The starting design was a 124-residue nanobody that found no settled position on its target, a GIY-YIG domain-containing protein from Nitrososphaerota. All structures and outcomes here were computed, and none was confirmed by experiment.

Target: MELLDDKMRVWLESAKFVKPNPGVYVLYNRSKHPIYIGETSNLEETFTKYVDTDFEDNECMKKTQYYQRVFEDNPKELQLQLIEQFRNETNELPSCNSEIKVETR

Starting nanobody: QVQLVESVGGLVQPGDSLRLSCAASGPHSHLLSMAWFRQVPGKEREFVSHISYRGSTNYADSVEGRFTISRDSAKRTVYLQMNTLAPEDTAAYYCAAILLKPSNPERPSSYASWGQGTLVTVSS

Computed backbone of the complex, before any changes:
Amino acid sequence: MELLDDKMRVWLESAKFVKPNPGVYVLYNRSKHPIYIGETSNLEETFTKYVDTDFEDNECMKKTQYYQRVFEDNPKELQLQLIEQFRNETNELPSCNSEIKVETR
Amino acid sequence: QVQLVESVGGLVQPGDSLRLSCAASGPHSHLLSMAWFRQVPGKEREFVSHISYRGSTNYADSVEGRFTISRDSAKRTVYLQMNTLAPEDTAAYYCAAILLKPSNPERPSSYASWGQGTLVTVSS
Repeated sequence: MELLDDKMRVWLESAKFVKPNPGVYVLYNRSKHPIYIGETSNLEETFTKYVDTDFEDNECMKKTQYYQRVFEDNPKELQLQLIEQFRNETNELPSCNSEIKVETR
Repeated sequence: QVQLVESVGGLVQPGDSLRLSCAASGPHSHLLSMAWFRQVPGKEREFVSHISYRGSTNYADSVEGRFTISRDSAKRTVYLQMNTLAPEDTAAYYCAAILLKPSNPERPSSYASWGQGTLVTVSS
């Protein structure tokens, strides 16, 4: 179940090379199921932090194997709309959005 | 929020062509994946065509080869070119949209925004 019309990217191969643009990203587990919808003013900074800190030791997000991203100047609004779309279709939040420690994304 | 405005449909004869348009406005409208559905009274909405925000396209088997979906991203408008129309194409046509990607582009429940519908009648 892919949420973005973007290339499904392997986390370990390319996460540190994402451009420093504002945007929305989706993290996927090994089964390519979405586990987190995030937003950031700087994708490079956020992804580098996740790589360098192993997702700040968040056990849910550590299951990340793949990701997608889209560049967007108003990423918070887009993130909230995508979460609502996901909830309306599946009757759930992505697993890491519902059980995550609050963190700058 | 996202608003969708469809063109006026029409009454045509078998074999004719008709072009529908759907203009999108609102926040993030440049990131919309959009679709056309159609509905005959008393039946469920039927998938016609989909275009992703990146431009990839899908068609229902019943219209593939006759209908073409396209997009003018500068105007945020999606078009449905309908060629070789037949009486079985008579329906209310609905434009639908969702941010980025629907989970299933052929399901009406995968879309968040809908136009008002426009009637296309092909005489029998």

Residues are numbered sequentially along each chain, without an antibody scheme. Each variant was made from the working design, the best one up to that point.

The first mutation was Ile98Leu in CDR3, where the isoleucine had no assignable partner. The model suggested essentially unchanged binding. The pose stayed uncertain, and Ile98 was retained.

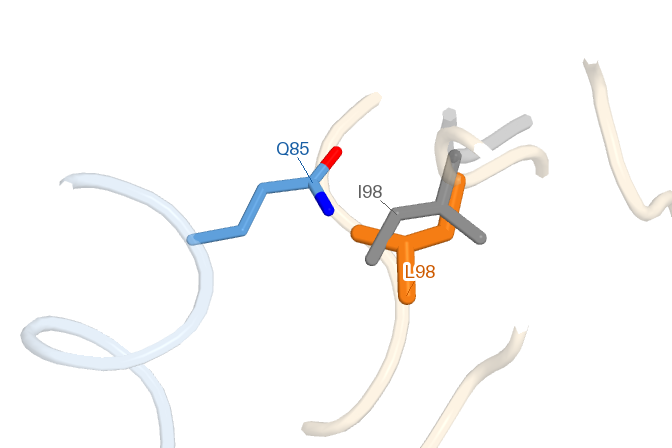
Ile98Leu beside target Gln85, with the old side chain gray, the new one orange and target residues blue. Throughout, dashed lines are the polar contacts of just the one model drawn; the discussion ignores those that don't recur across predictions.

Leu99Gln put an amide in place of the neighboring leucine, whose contacts were also unknown. The variant ranked below the working design in predicted binding and was dropped. There was no reliable pose to explain why.

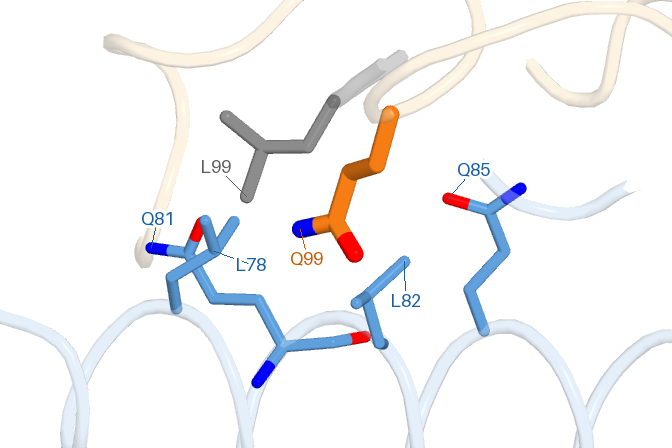
Leu99Gln with target Leu78, Gln81, Leu82 and Gln85.

Leu100Lys exchanged the next unplaced leucine for a positive charge. In the model this appeared to impair binding, so leucine stayed. The nanobody still had no definite site.

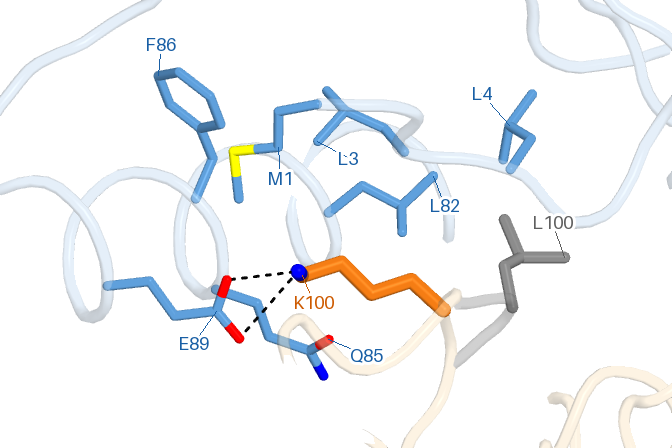
Leu100Lys with target residues including Leu3, Leu4, Leu82 and Phe86.

In CDR2, Arg54His shortened an arginine that had no established partner. The variant was predicted to underperform the working design and was set aside, its placement too doubtful to interpret.

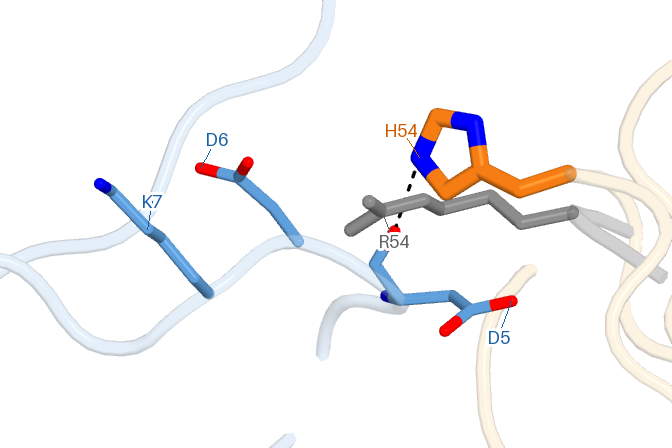
Arg54His with target Asp5, Asp6 and Lys7.

Asn104Thr swapped one small polar CDR3 residue for another, again without known contacts. It was expected to leave binding about the same. The pose remained unresolved, and Asn104 stayed.

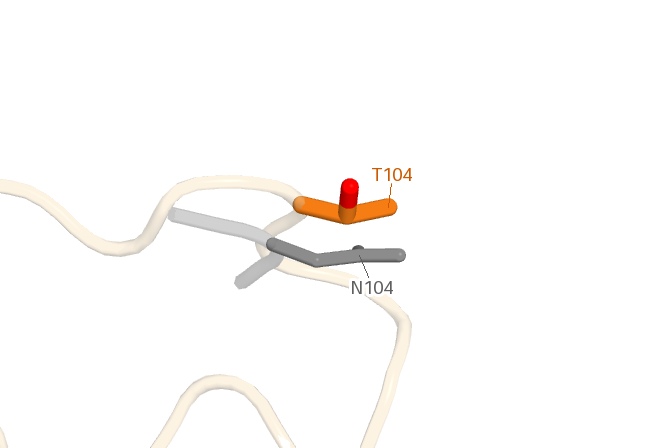
Asn104Thr, with no target residue near enough to draw.

Ser52Ala removed the hydroxyl from a CDR2 serine with no defined partner. In predicted binding this was an improvement, and it became the working design. The nanobody now had an interpretable pose, spanning the target's N-terminal loop and the helix carrying Leu78, Gln81 and Gln85. Ala52 only grazed target Asp5, so the benefit may have been indirect, perhaps through the shape of CDR2.

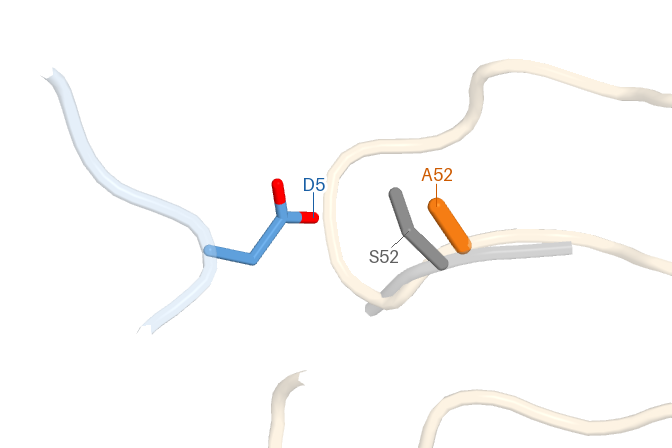
Ser52Ala beside target Asp5.

Leu99Val + Leu100His changed adjacent CDR3 residues. Leu99 had rested against target Leu78 and Gln81, its backbone hydrogen-bonded to Gln85, while Leu100 had touched target Leu4, Val70 and Leu82. The modeled complex suggested much tighter binding, and both mutations were kept. Val99 gave up Leu78 but held its other contacts. His100 left Leu82, stayed against Leu4 and Val70, and hydrogen-bonded to the backbone of target Asp5. Binder His28 also traded target Glu72 for Gln81. A ring that both packs and hydrogen-bonds plausibly suited this loop, though neither mutation was tested alone.

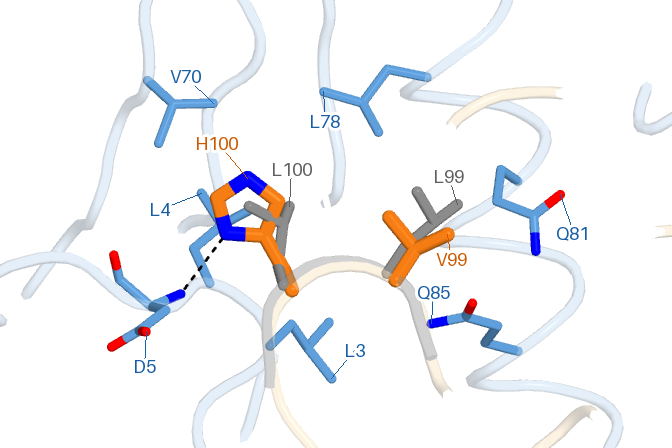
Leu99Val + Leu100His with target residues including Leu4, Asp5, Val70, Gln81 and Gln85.

Ala52Gly + Ser103Arg altered the alanine near target Asp5 and a CDR3 serine that touched target Met1 and hydrogen-bonded to Glu89. The pair ranked lower in predicted binding and was discarded. Gly52 still brushed Asp5, while Arg103 lay against Glu89 without the hydrogen bond or the Met1 contact. Those losses, or a more flexible CDR2, could have been responsible.

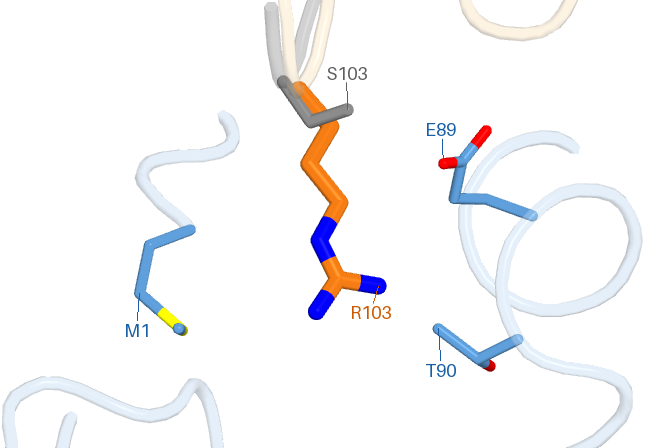
Ser103Arg with target Met1, Glu89 and Thr90.

Ala52Asn placed a larger, polar group where alanine had just reached target Asp5. It appeared to impair modeled binding severely, and Ala52 stayed. Asn52 both packed against Asp5 and hydrogen-bonded to it, so the contacts did not explain the loss. Since alanine also beat serine, the position may prefer a small nonpolar side chain.

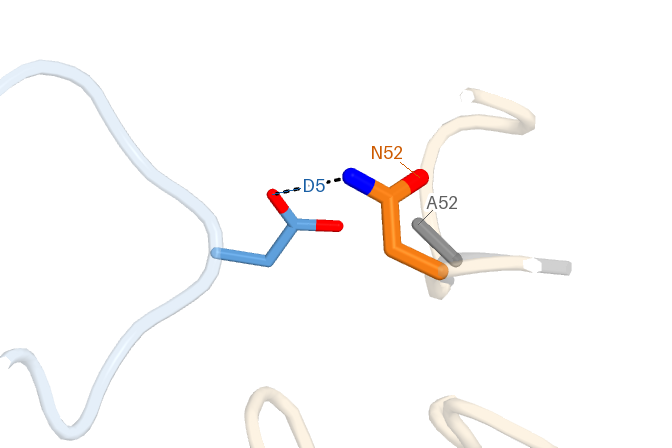
Ala52Asn beside target Asp5.

His28Leu + Ile98Val + Ser103Gly involved both CDR1 and CDR3. His28 had lain on target Glu77, Leu78 and Gln81, Ile98 on Gln85, and Ser103 had touched Met1 and bonded to Glu89. The variant was predicted to outperform the working design and replaced it. Leu28 and Val98 kept their predecessors' partners, while Gly103 lost Met1 and hydrogen-bonded to Glu89 through its backbone. Binder Lys101 gained target Leu3 and Asp5, and His100 shifted its packing from target Val70 to Asp5. CDR3 may have settled closer to the N-terminal loop, but no single mutation could be credited.

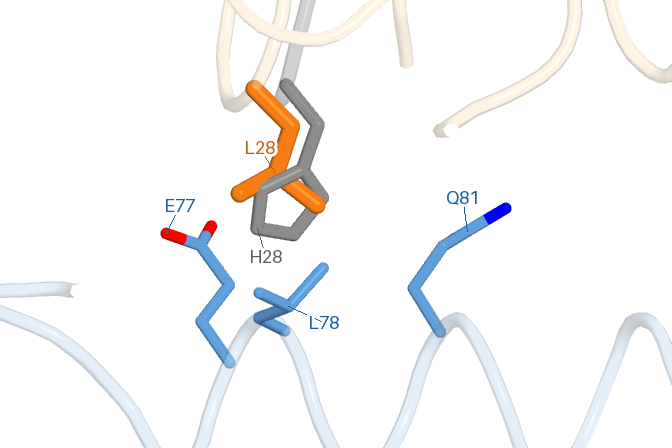
His28Leu with target Glu77, Leu78 and Gln81.

Ser109Arg lengthened a CDR3 residue that had only skimmed target Glu89. Computed binding stayed about level, and Ser109 was retained. The arginine hydrogen-bonded to target Asn91 and to the backbone of Asn88 and Glu89. Perhaps these bonds merely repaid the cost of ordering and desolvating a long side chain.

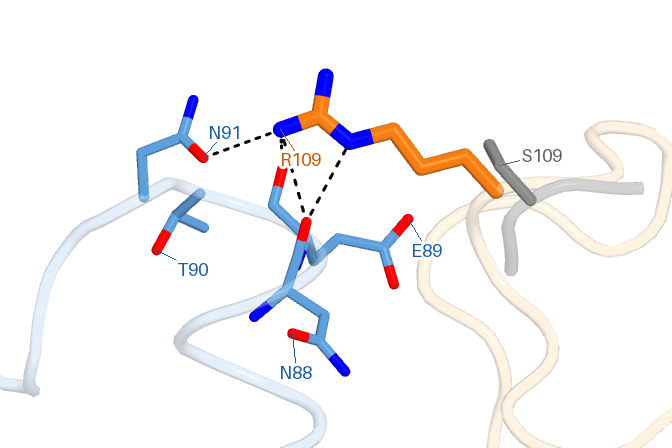
Ser109Arg with target Asn88, Glu89, Thr90 and Asn91.

Leu28Met replaced the leucine lying on target Glu77, Leu78 and Gln81. For predicted binding it was a step backward, so Leu28 stayed. Methionine met the same residues, but binder Lys101 lost target Leu3. The branched, less flexible leucine may have fitted the helix better.

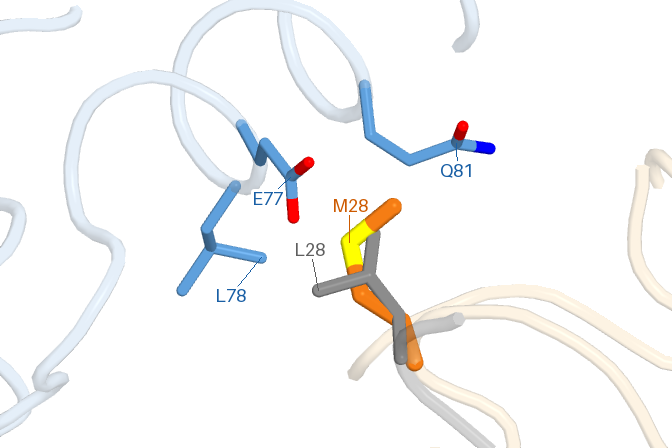
Leu28Met with target Glu77, Leu78 and Gln81.

Ser110Lys changed a CDR3 serine that hydrogen-bonded to target Glu89. The model suggested far looser binding, and the mutation was rejected. The nanobody could no longer be placed reliably. Although lysine complements glutamate in charge, it was probably too long for this site.

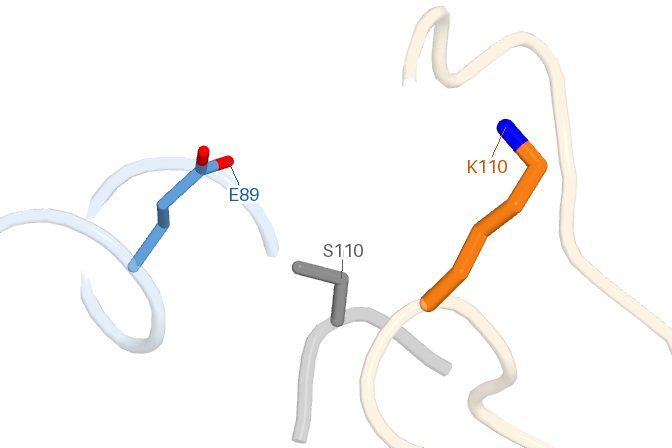
Ser110Lys beside target Glu89.

Arg54His + His100Asn altered two residues facing the target's N-terminal loop. Arg54 had packed against Asp5, hydrogen-bonded with it and formed a salt bridge to Asp6. His100 had covered Leu4 and Asp5 and bonded to the Asp5 backbone. The pair appeared to damage modeled binding badly and was dropped. No dependable pose remained, possibly because two holds on the same loop were weakened together. Arg54His had already hurt alone in the starting design, but its share here was unknown.

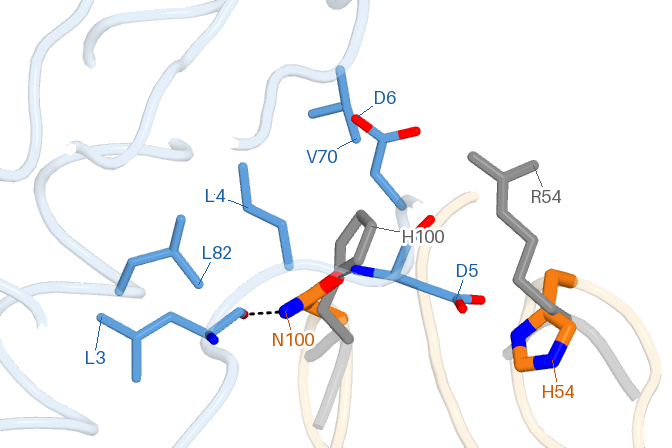
Arg54His + His100Asn with target residues including Leu4, Asp5 and Asp6.

Tyr53His + His100Phe changed that same histidine and a CDR2 tyrosine, which had leaned on target Asp5 and bonded to it through the binder's backbone. The variant ranked far below the working design in predicted binding and was not kept. His53 hydrogen-bonded to Asp5 but lost the packing. Phe100 spread over target Leu4, Asp5, Val70, Leu78 and Leu82, without histidine's hydrogen bond. Binder Arg54 moved its salt bridge from Asp6 to Asp5 and lost its own backbone's bond to Asp5, while Lys101 left target Glu2 and Pro27 gained target Glu77. Broader hydrophobic contact apparently did not offset the disturbed polar network, though either mutation could have caused the loss.

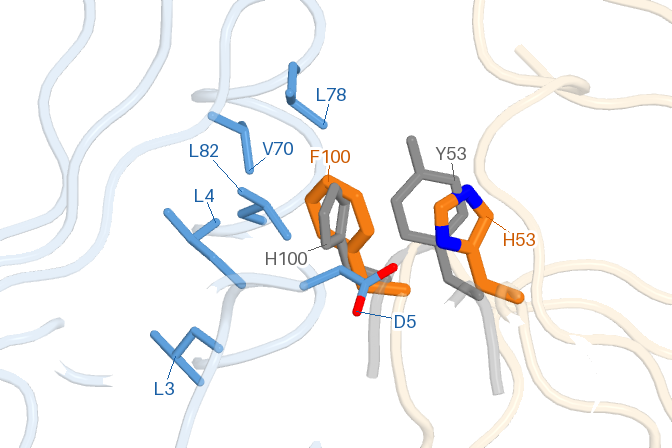
Tyr53His + His100Phe with target residues including Leu4, Asp5, Val70, Leu78 and Leu82.

Leu31Asn + Ser110Asn replaced a CDR1 leucine resting on target Leu78 and the serine bonded to target Glu89. In predicted binding this was a large step backward, and the working design stood. Asn31 still touched Leu78 and added a hydrogen bond to target Glu72, but Asn110 found no lasting partner. Binder Arg107 lost its salt bridge to Glu89, Lys101 left target Leu3, and His100 shifted its packing from target Asp5 to Val70. Given the Ser110Lys result, disruption around Glu89 seemed a likely contributor, although Asn31 could not be excluded.

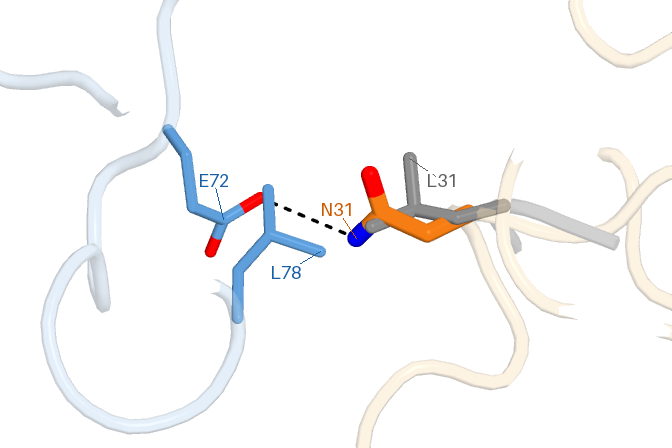
Leu31Asn with target Glu72 and Leu78.

The best design overall carried His28Leu + Ser52Ala + Ile98Val + Leu99Val + Leu100His + Ser103Gly. It ranked far above the start in predicted binding, with a confidently modeled interface.

Final nanobody: QVQLVESVGGLVQPGDSLRLSCAASGPLSHLLSMAWFRQVPGKEREFVSHIAYRGSTNYADSVEGRFTISRDSAKRTVYLQMNTLAPEDTAAYYCAAVVHKPGNPERPSSYASWGQGTLVTVSS

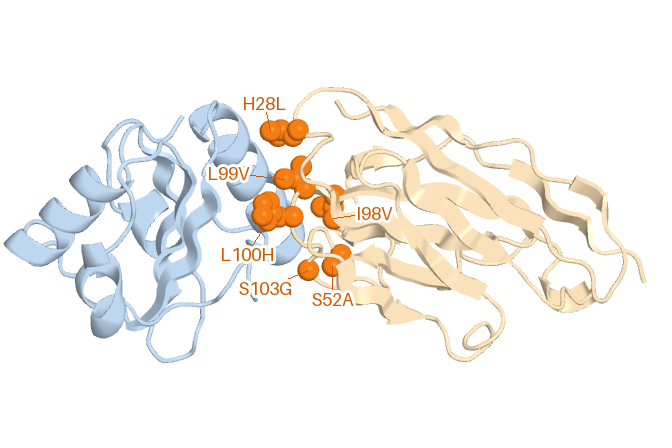
The final complex, with the target pale blue, the binder pale orange and side chains that differ from the start as orange spheres.

The predictions favored a binder that held both the target's N-terminal loop and its Glu77 to Glu89 helical surface. At the loop, they favored binder Tyr53 and Arg54 around target Asp5 and Asp6, Lys101 along target Glu2 to Asp5, and a histidine at 100 that could both pack and hydrogen-bond, with a small alanine nearby at 52. Along the helix, they favored aliphatic side chains: binder Leu28 and Leu31 around target Leu78, and Val98 and Val99 by target Gln85 and Gln81. Target Glu89 was held by the binder's Gly103 backbone, the charge of Arg107 and the short, polar Ser110. Several of these preferences rested on combined mutations or contacts alone.

The predictions disfavored asparagine at binder position 52, histidine at 54, methionine at 28 and the larger residues tried at 110, as well as both combinations that replaced His100. Added hydrogen bonds or broader packing did not by themselves improve modeled binding, and variants that disrupted the hydrogen bonds to target Asp5 or Glu89 fared worse.